Engineer: The target is a DUF333 domain-containing protein, and the site mixes greasy side chains with charged groups and exposed backbone. A binder has to cover the former without stripping water from polar atoms it cannot pair with.

The target sequence is: MKKLIVPMLVIVAAATSAFSTNASAKRSSALVPGFIPHNAQGTDCELKNSCSNVNNGIVCRVGQVSTGAQLKIMNDNDECVLTGYKP

The starting nanobody is: EVQLVESGGGLVQPGGSLRLSCAASGFTLSKFYMSWVRQAPGKGLEWIGRIDPFGETNYNPSLKSLVTISRDNSKNTLYLQMNSLRAEDTATYYCAREDPQSGSPGAGNLDALAYWGQGTTVTVSS

Backbone model:
Amino acid sequence: MKKLIVPMLVIVAAATSAFSTNASAKRSSALVPGFIPHNAQGTDCELKNSCSNVNNGIVCRVGQVSTGAQLKIMNDNDECVLTGYKP
Amino acid sequence: EVQLVESGGGLVQPGGSLRLSCAASGFTLSKFYMSWVRQAPGKGLEWIGRIDPFGETNYNPSLKSLVTISRDNSKNTLYLQMNSLRAEDTATYYCAREDPQSGSPGAGNLDALAYWGQGTTVTVSS
């Protein structure tokens, strides 16, 4: 709810030609922080290493090794619940 | 409720130094990319730099010698240290939280900044 108020006002002030997002550009590979969630809600997050946000079929793990714990990445709601992938 | 409150602005003489603070609430600051942005009177927004959850910083190359970004995770607070200030550094300074999916290629992309503070004004004047 509060996100919509601030970003919409800023977007109108800064750039008026594009109404949509850069969805295609955001789908390009980005390195984002990877976390271990310590509860099912993903509100208790322990930072480990970077993950990719692009699904390449290989999930992100601690140390990027097959024996490492699976890592999750952040949503907009301060929760580490989204699947991360190996960079 | 996500909230960012900047403070520490004011009047400073040329050559002076100033540290700005950004107190975050409603989220854990260290889980996100955080940026500083400024706007001089009558000018557009200028990205200053950012800090990632690992503590790594990236700066606008034109401002790199002027600024240092840091944070104190125990206080959930972001800082901007500015040195050797000049009249052209007069601006309103904002902190902002990046979209969590913007990541490393998103440095300097103002459209990736989802939540903004109200700003704190720095005036550099002899």
């Amino acid at each position: 709810m509060k996100k919509l108020i601030v970003p919409m006002l800023v977007i109108v002030a800064a750039a008026t030609s594009a109404f949509s997002t850069n969805a295609s550009a955001k789908r390009s590979s980005a390195l984002v922080p990877g976390f271990i969630p310590h509860n099912a809600q993903g509100t208790d997050c322990e930072l480990k290493n970077s993950c990719s946000n692009v699904n390449n079929g290989i999930v992100c793990r601690v140390g990027q090794v097959s024996t490492g714990a699976q890592l999750k990445i952040m949503n907009d709601n301060d929760e580490c619940v989204l699947t991360g992938y190996k960079p | 409720e996500v909230q960012l409150v900047e403070s520490g602005g004011g009047l400073v003489q040329p050559g002076g130094s100033l540290r700005l603070s950004c107190a975050a609430s409603g989220f854990t600051l260290s889980k996100f990319y955080m940026s500083w942005v400024r706007q001089a009177p009558g000018k557009g927004l200028e990205w200053i730099g950012r800090i990632d959850p690992f503590g790594e910083t990236n700066y606008n190359p034109s401002l790199k010698s002027l600024v240092t970004i840091s944070r104190d995770n125990s206080k959930n607070t972001l800082y901007l240290q500015m040195n050797s200030l000049r009249a052209e550094d007069t601006a309103t300074y904002y902190c902002a939280r990046e979209d969590p999916q913007s990541g490393s290629p998103g440095a300097g992309n103002l459209d990736a900044l989802a939540y903004w503070g109200q700003g704190t004004t720095v005036t550099v004047s002899s």

Analyst: Every structure and outcome here is computed, and none has been confirmed by experiment. Numbering runs sequentially along each chain, without an antibody scheme. We mark target residues as such; the rest are the binder's. Each mutant is built on the best design so far, the template.

Engineer: Take P53V+F54Y+Q101T. In CDR2, P53 and F54 rest against target P33 and L47, while Q101 in CDR3 hydrogen-bonds to target N53 and M74. Is this mutant predicted to bind worse?

Analyst: Yes, far worse, so the template stays. No reliable binding arrangement emerges, and the blame cannot be divided among the substitutions.

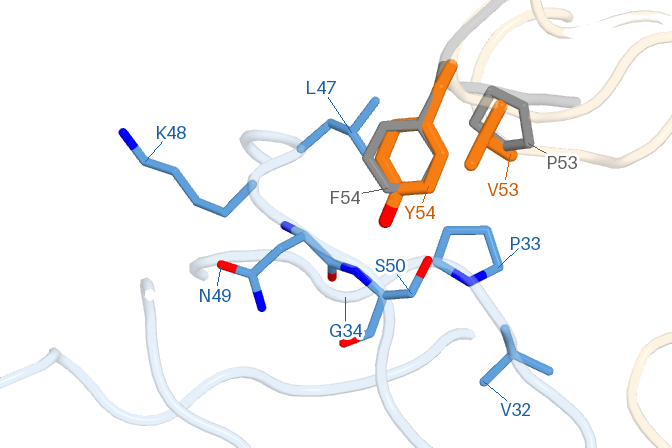
F54Y and P53V are overlaid on the template's pose near target P33, L47 and K48, with old side chains gray, new ones orange and target residues blue. In every panel, a dashed line is a polar contact in that particular model; a bond that most other predictions lack is treated as absent in the text.

Engineer: F54 lies across target P33, L47, K48 and N49. Briefly: F54Q alone and predicted binding?

Analyst: Impairs it greatly, leaving the binder's placement uncertain. This template probably depends on the ring covering that partly hydrophobic patch, which polar glutamine does less well.

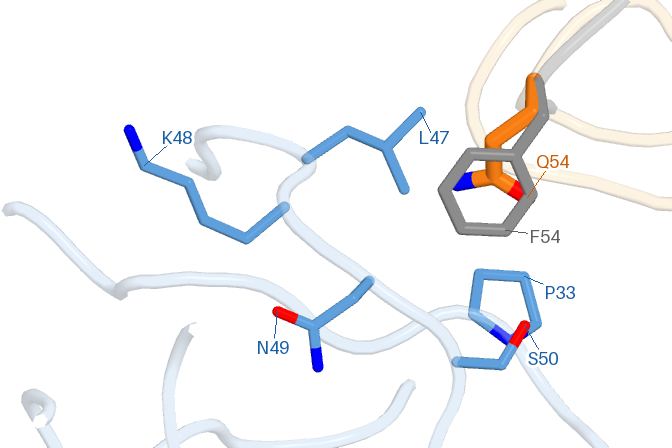
F54Q is overlaid on the template's pose beside target P33, L47, K48 and N49.

Engineer: K31 in CDR1 touches target F35, C45 and M74, and holds target D78 by a salt bridge and a backbone hydrogen bond. Identify the impact of K31H on modelled binding strength.

Analyst: It increases greatly, and this becomes the template. H31 sits against target F35, M74 and D78, hydrogen-bonding to the aspartate. The binder shifts, and target D76 gains a salt bridge from R97 and a hydrogen bond from Y115. A compact, polar ring plausibly suits this boundary between grease and charge.

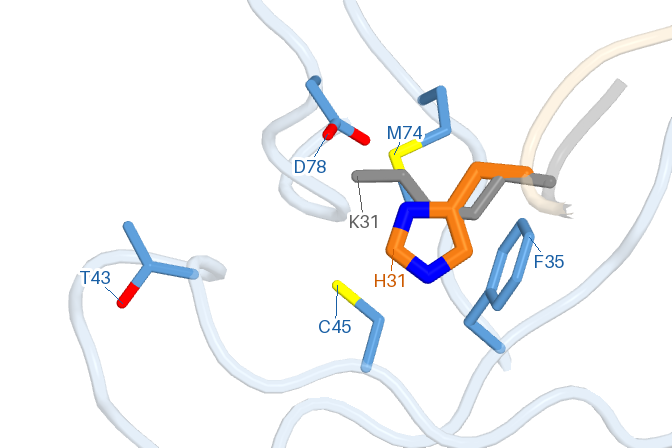
K31H is shown with target F35, C45, M74 and D78.

Engineer: Y33 in CDR1 touches target P33. In CDR3, the S102 backbone bonds to target N53, and L110 has no lasting contact. Is Y33Q+S102D+L110R expected to bind less well than the template?

Analyst: Yes, much less well. Q33 bonds to the backbone of target L31, but D102 and R110 find no stable partner. Q101 loses its bond to target M74, and R50 moves beside target R27, where like charges may repel.

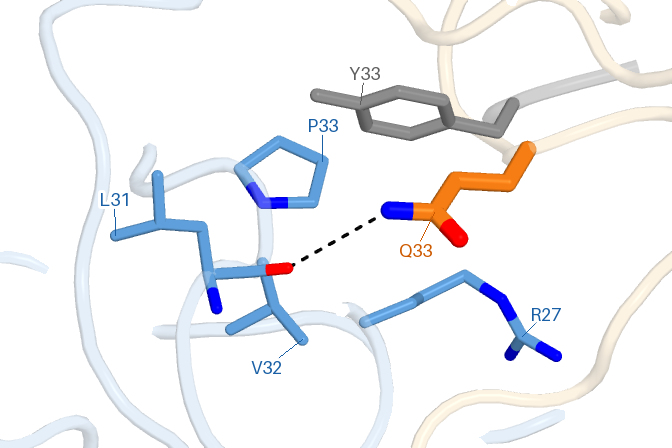
Y33Q is shown with target R27, L31 and P33.

Engineer: Consider F32N+S102D+Y115F. F32 in CDR1 leans on target M74 and D78, S102 bonds to target N53, and Y115 in CDR3 touches target K2 and bonds to target D76. Where does the prediction land relative to the template?

Analyst: Far below it, without a dependable pose. Losing the F32 ring or the Y115 hydroxyl could matter, as could the added charge.

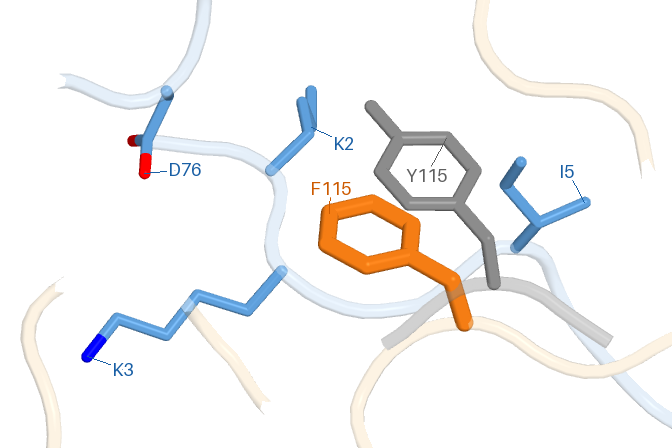
Y115F is shown with target K2, K3 and D76.

Engineer: F27 in CDR1 touches target D78. In CDR3, P100 contacts target N53 and M74, and Q101 target M74 and L82. With F27K+P100W+Q101Y, is the binder predicted to become less sticky?

Analyst: Yes, much less sticky. K27 forms a salt bridge with target D78, W100 meets target P33 and M74, and Y101 meets target D76. However, T28 and H31 lose their hydrogen bonds to target D78, so the new contacts may displace better ones.

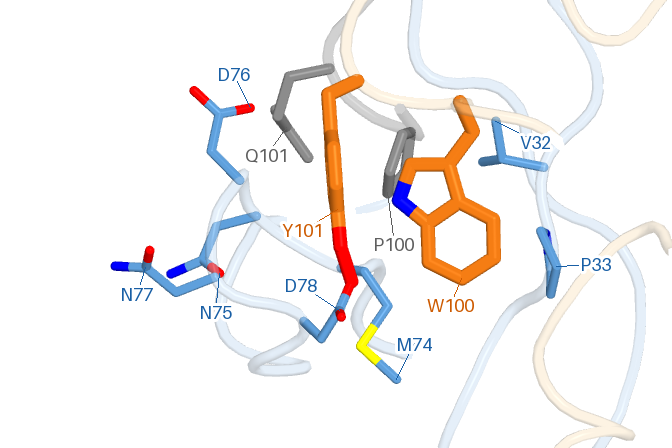
Q101Y and P100W are shown with target P33, M74 and D76.

Engineer: F54 now covers target L47, K48 and N49, P105 in CDR3 touches target A30, and Y115 contacts target K2 and D76. Is F54Q+P105W+Y115K expected to bind worse?

Analyst: No, about equally, and the template is kept. Q54 retains only target L47, K115 has no lasting contact, and the R97 salt bridge goes. W105 reaches target K26 and A30, while S104 engages target L31, which perhaps compensates. The F54 ring is thus dispensable in this combination.

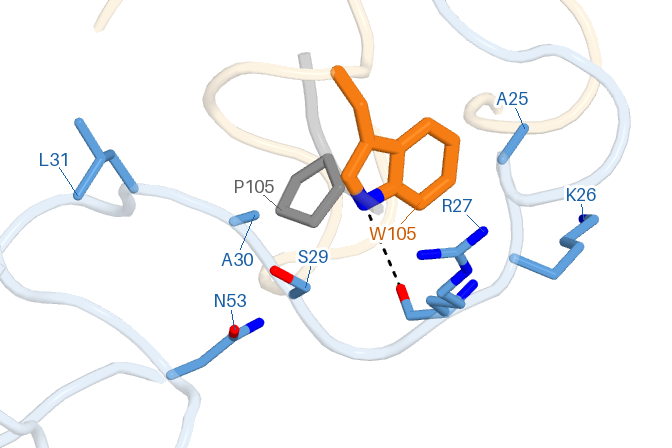
P105W is shown with target K26, A30 and L31.

Engineer: Y33 touches target P33, Q101 bonds to the target M74 backbone and touches target L82, and A114 in CDR3 has no regular partner. Briefly: Y33I+Q101I+A114V and computed binding?

Analyst: Impairs it. I33 only grazes target L31, and V114 stays unengaged. I101 keeps target L82 and bonds through its backbone to target R27, but its side chain cannot hydrogen-bond, which may contribute to the loss.

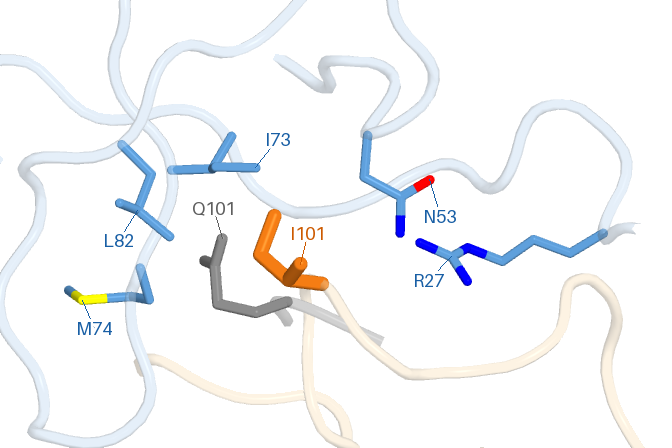
Q101I is shown with target R27, M74 and L82.

Engineer: P100 rests on target M74, and its backbone bonds to target N53. Identify the impact of P100S on predicted binding strength.

Analyst: It is essentially unaffected, so the template stands. S100 lies along target M74, N75 and D76, hydrogen-bonding to the methionine's backbone and to the aspartate. Meanwhile, target D76 loses its R97 salt bridge and Y115 hydrogen bond. It looks like an even trade.

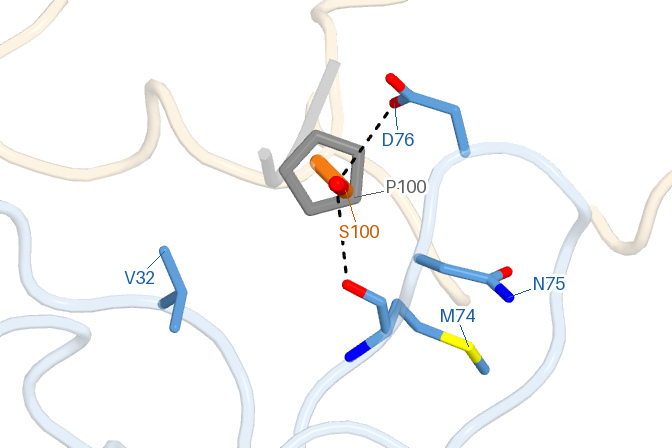
P100S is shown with target M74, N75 and D76.

Engineer: H31 contacts target F35, M74 and D78, while S104 in CDR3 has no persistent contact. Does H31K+S104L bind less well than the template in the prediction?

Analyst: Yes, far less well. K31 recovers its original contacts, salt bridge included, L104 merely brushes target S29 and A30, and Q101 loses its bond to target M74. This fits the earlier preference for histidine, though leucine may share the blame.

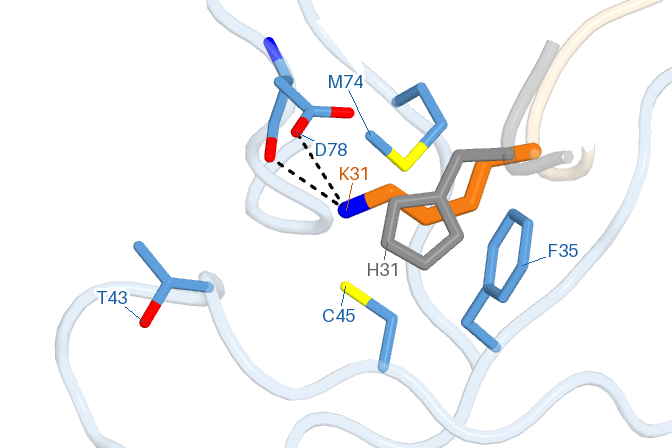
H31K is shown with target F35, C45, M74 and D78.

Engineer: F32 presses against target M74 and D78. Where is F32I predicted to land relative to the template?

Analyst: Far below it, with no trustworthy pose. Isoleucine is hydrophobic too, so this spot probably needs the reach or flat face of the ring.

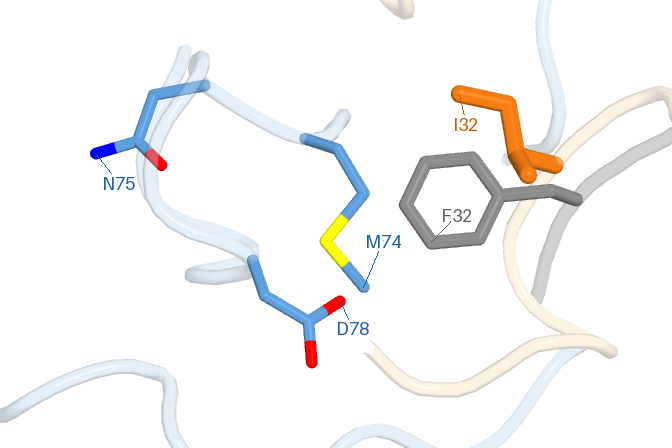
F32I is shown with target M74, N75 and D78.

Engineer: H31 nestles against target F35 and M74 and hydrogen-bonds to target D78. With H31F, does the modelled binder become less sticky?

Analyst: Yes, far less sticky, and it cannot be placed reliably. Phenylalanine is larger and offers the aspartate no side-chain hydrogen bond, suggesting that a ring alone is insufficient.

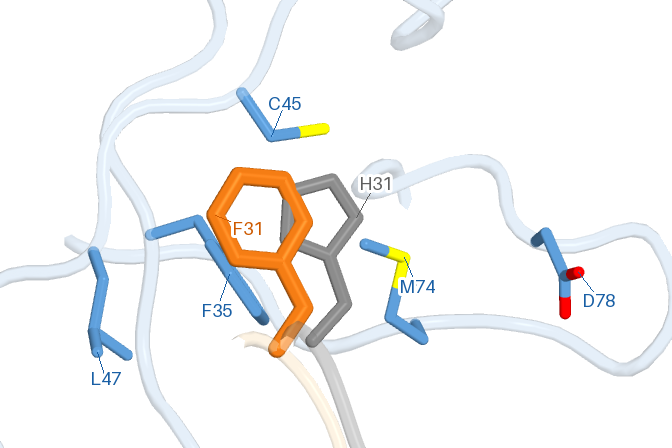
H31F is shown with target F35, M74 and D78.

Engineer: S102 has its backbone bond to target N53, and S104 has no regular partner. Is S102L+S104F predicted to bind worse?

Analyst: Yes, much worse. L102 skims target R27 and N53, F104 settles against target R27, and Q101 loses its bond to target M74. The extra bulk may push CDR3 out of position.

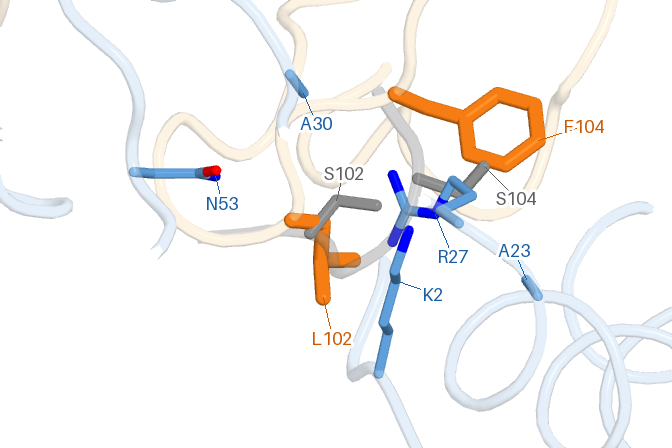
S104F and S102L are shown near target R27, A30 and N53, with the old binder overlaid on the new pose.

Engineer: Y33 meets target P33, S102 bonds to target N53, and L110 is unengaged. Briefly: Y33W+S102D+L110I and expected binding?

Analyst: Impairs it severely. W33 touches target L31, D102 forms salt bridges with target K3 and K26, I110 stays unengaged, and P105 leaves target A30. These contacts do not explain so large a drop.

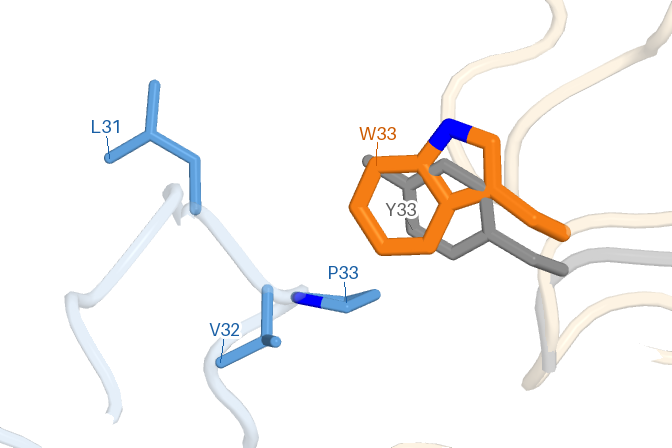
Y33W is shown with target L31, V32 and P33.

Engineer: The backbone of T28 in CDR1 bonds to target D78, F32 touches target M74 and D78, and P53 touches target P33 and L47. Identify the impact of T28R+F32N+P53F on computed binding strength.

Analyst: It decreases sharply, and no convincing complex emerges. Given F32I, removing the F32 ring is a plausible cause, but this mutant does not isolate it.

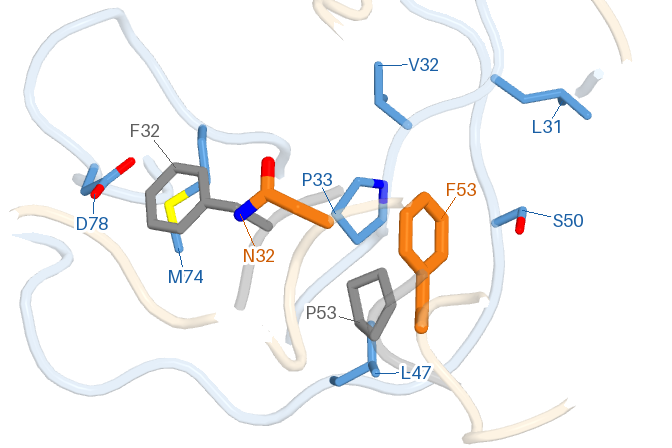
P53F and F32N are shown with target P33, L47, M74 and D78.

Engineer: T28 has that bond to target D78, P100 contacts target N53 and M74, and A114 has no lasting contact. Is T28H+P100S+A114G predicted to bind less well than the template?

Analyst: No, better, and it becomes the template. H28 keeps the backbone bond and adds a side-chain bond to target D78. S100 again engages target M74 through D76 as R97 loses its salt bridge and Y115 its hydrogen bond, and G114 stays unengaged. Since P100S alone is about neutral, the gain may come from H28, G114 or the combination.

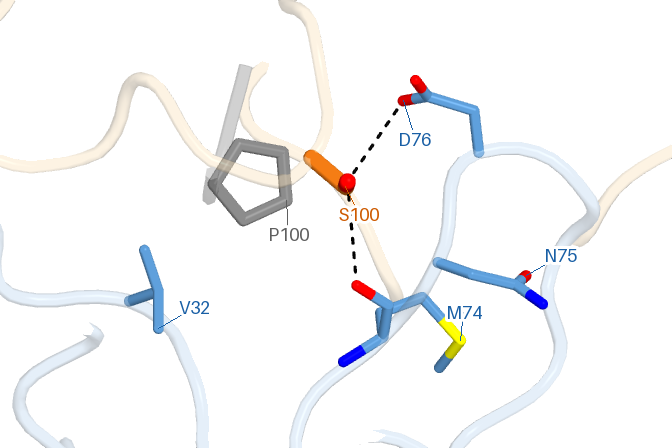
P100S is shown with target V32, M74, N75 and D76.

Engineer: In this template, S104 pairs backbone to backbone with target L31, and P105 touches target A30. Where does S104G+P105K land in the prediction?

Analyst: Above the template, so both substitutions are kept. G104 has no stable contact, and K105 hydrogen-bonds to the backbone of target S29. Y33 leaves target P33, and the Q101 backbone lets go of target N53. A more flexible loop may settle better, but the contacts alone do not explain the gain, and neither substitution is isolated.

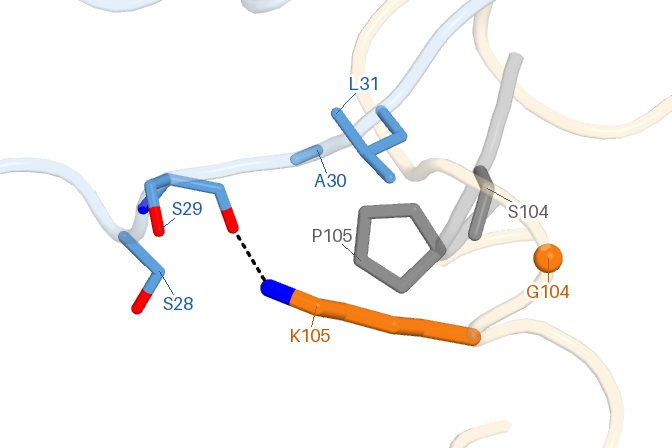
P105K and S104G are shown with target S29, A30 and L31.

Engineer: Which design is best overall?

Analyst: The one carrying T28H+K31H+P100S+S104G+P105K+A114G. It has a confidently modelled interface and is predicted to bind far better than the start.

Its sequence is: EVQLVESGGGLVQPGGSLRLSCAASGFHLSHFYMSWVRQAPGKGLEWIGRIDPFGETNYNPSLKSLVTISRDNSKNTLYLQMNSLRAEDTATYYCAREDSQSGGKGAGNLDALGYWGQGTTVTVSS

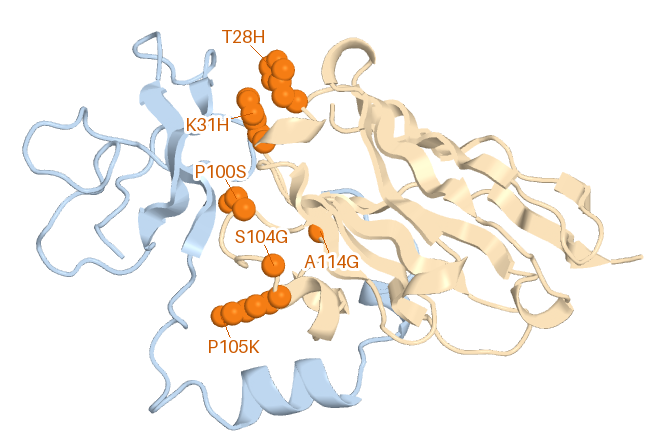
The final complex is shown with the target pale blue, the binder pale orange and side chains that differ from the start as orange spheres.

Engineer: What does this target want from a binder?

Analyst: The predictions favor a grip on the target loop from M74 to D78. The clearest preferences are histidine at binder position 31, which both packs and hydrogen-bonds, and phenylalanine at 32. F27 adds packing, while H28, R97, S100 and Q101 supply hydrogen bonds, although proline does about as well at 100. P53 and F54 cover the patch around target L47, where the ring is favored unless other changes appear to compensate. Glycine and lysine at 104 and 105 are favored as a pair.

The predictions argue against lysine or phenylalanine at 31 and against removing the ring at 32. Mutants altering Y33, P53, Q101 or S102 also fare worse, though always with other substitutions present. Avoid counting on a new salt bridge or a bigger side chain without checking which existing contacts it costs.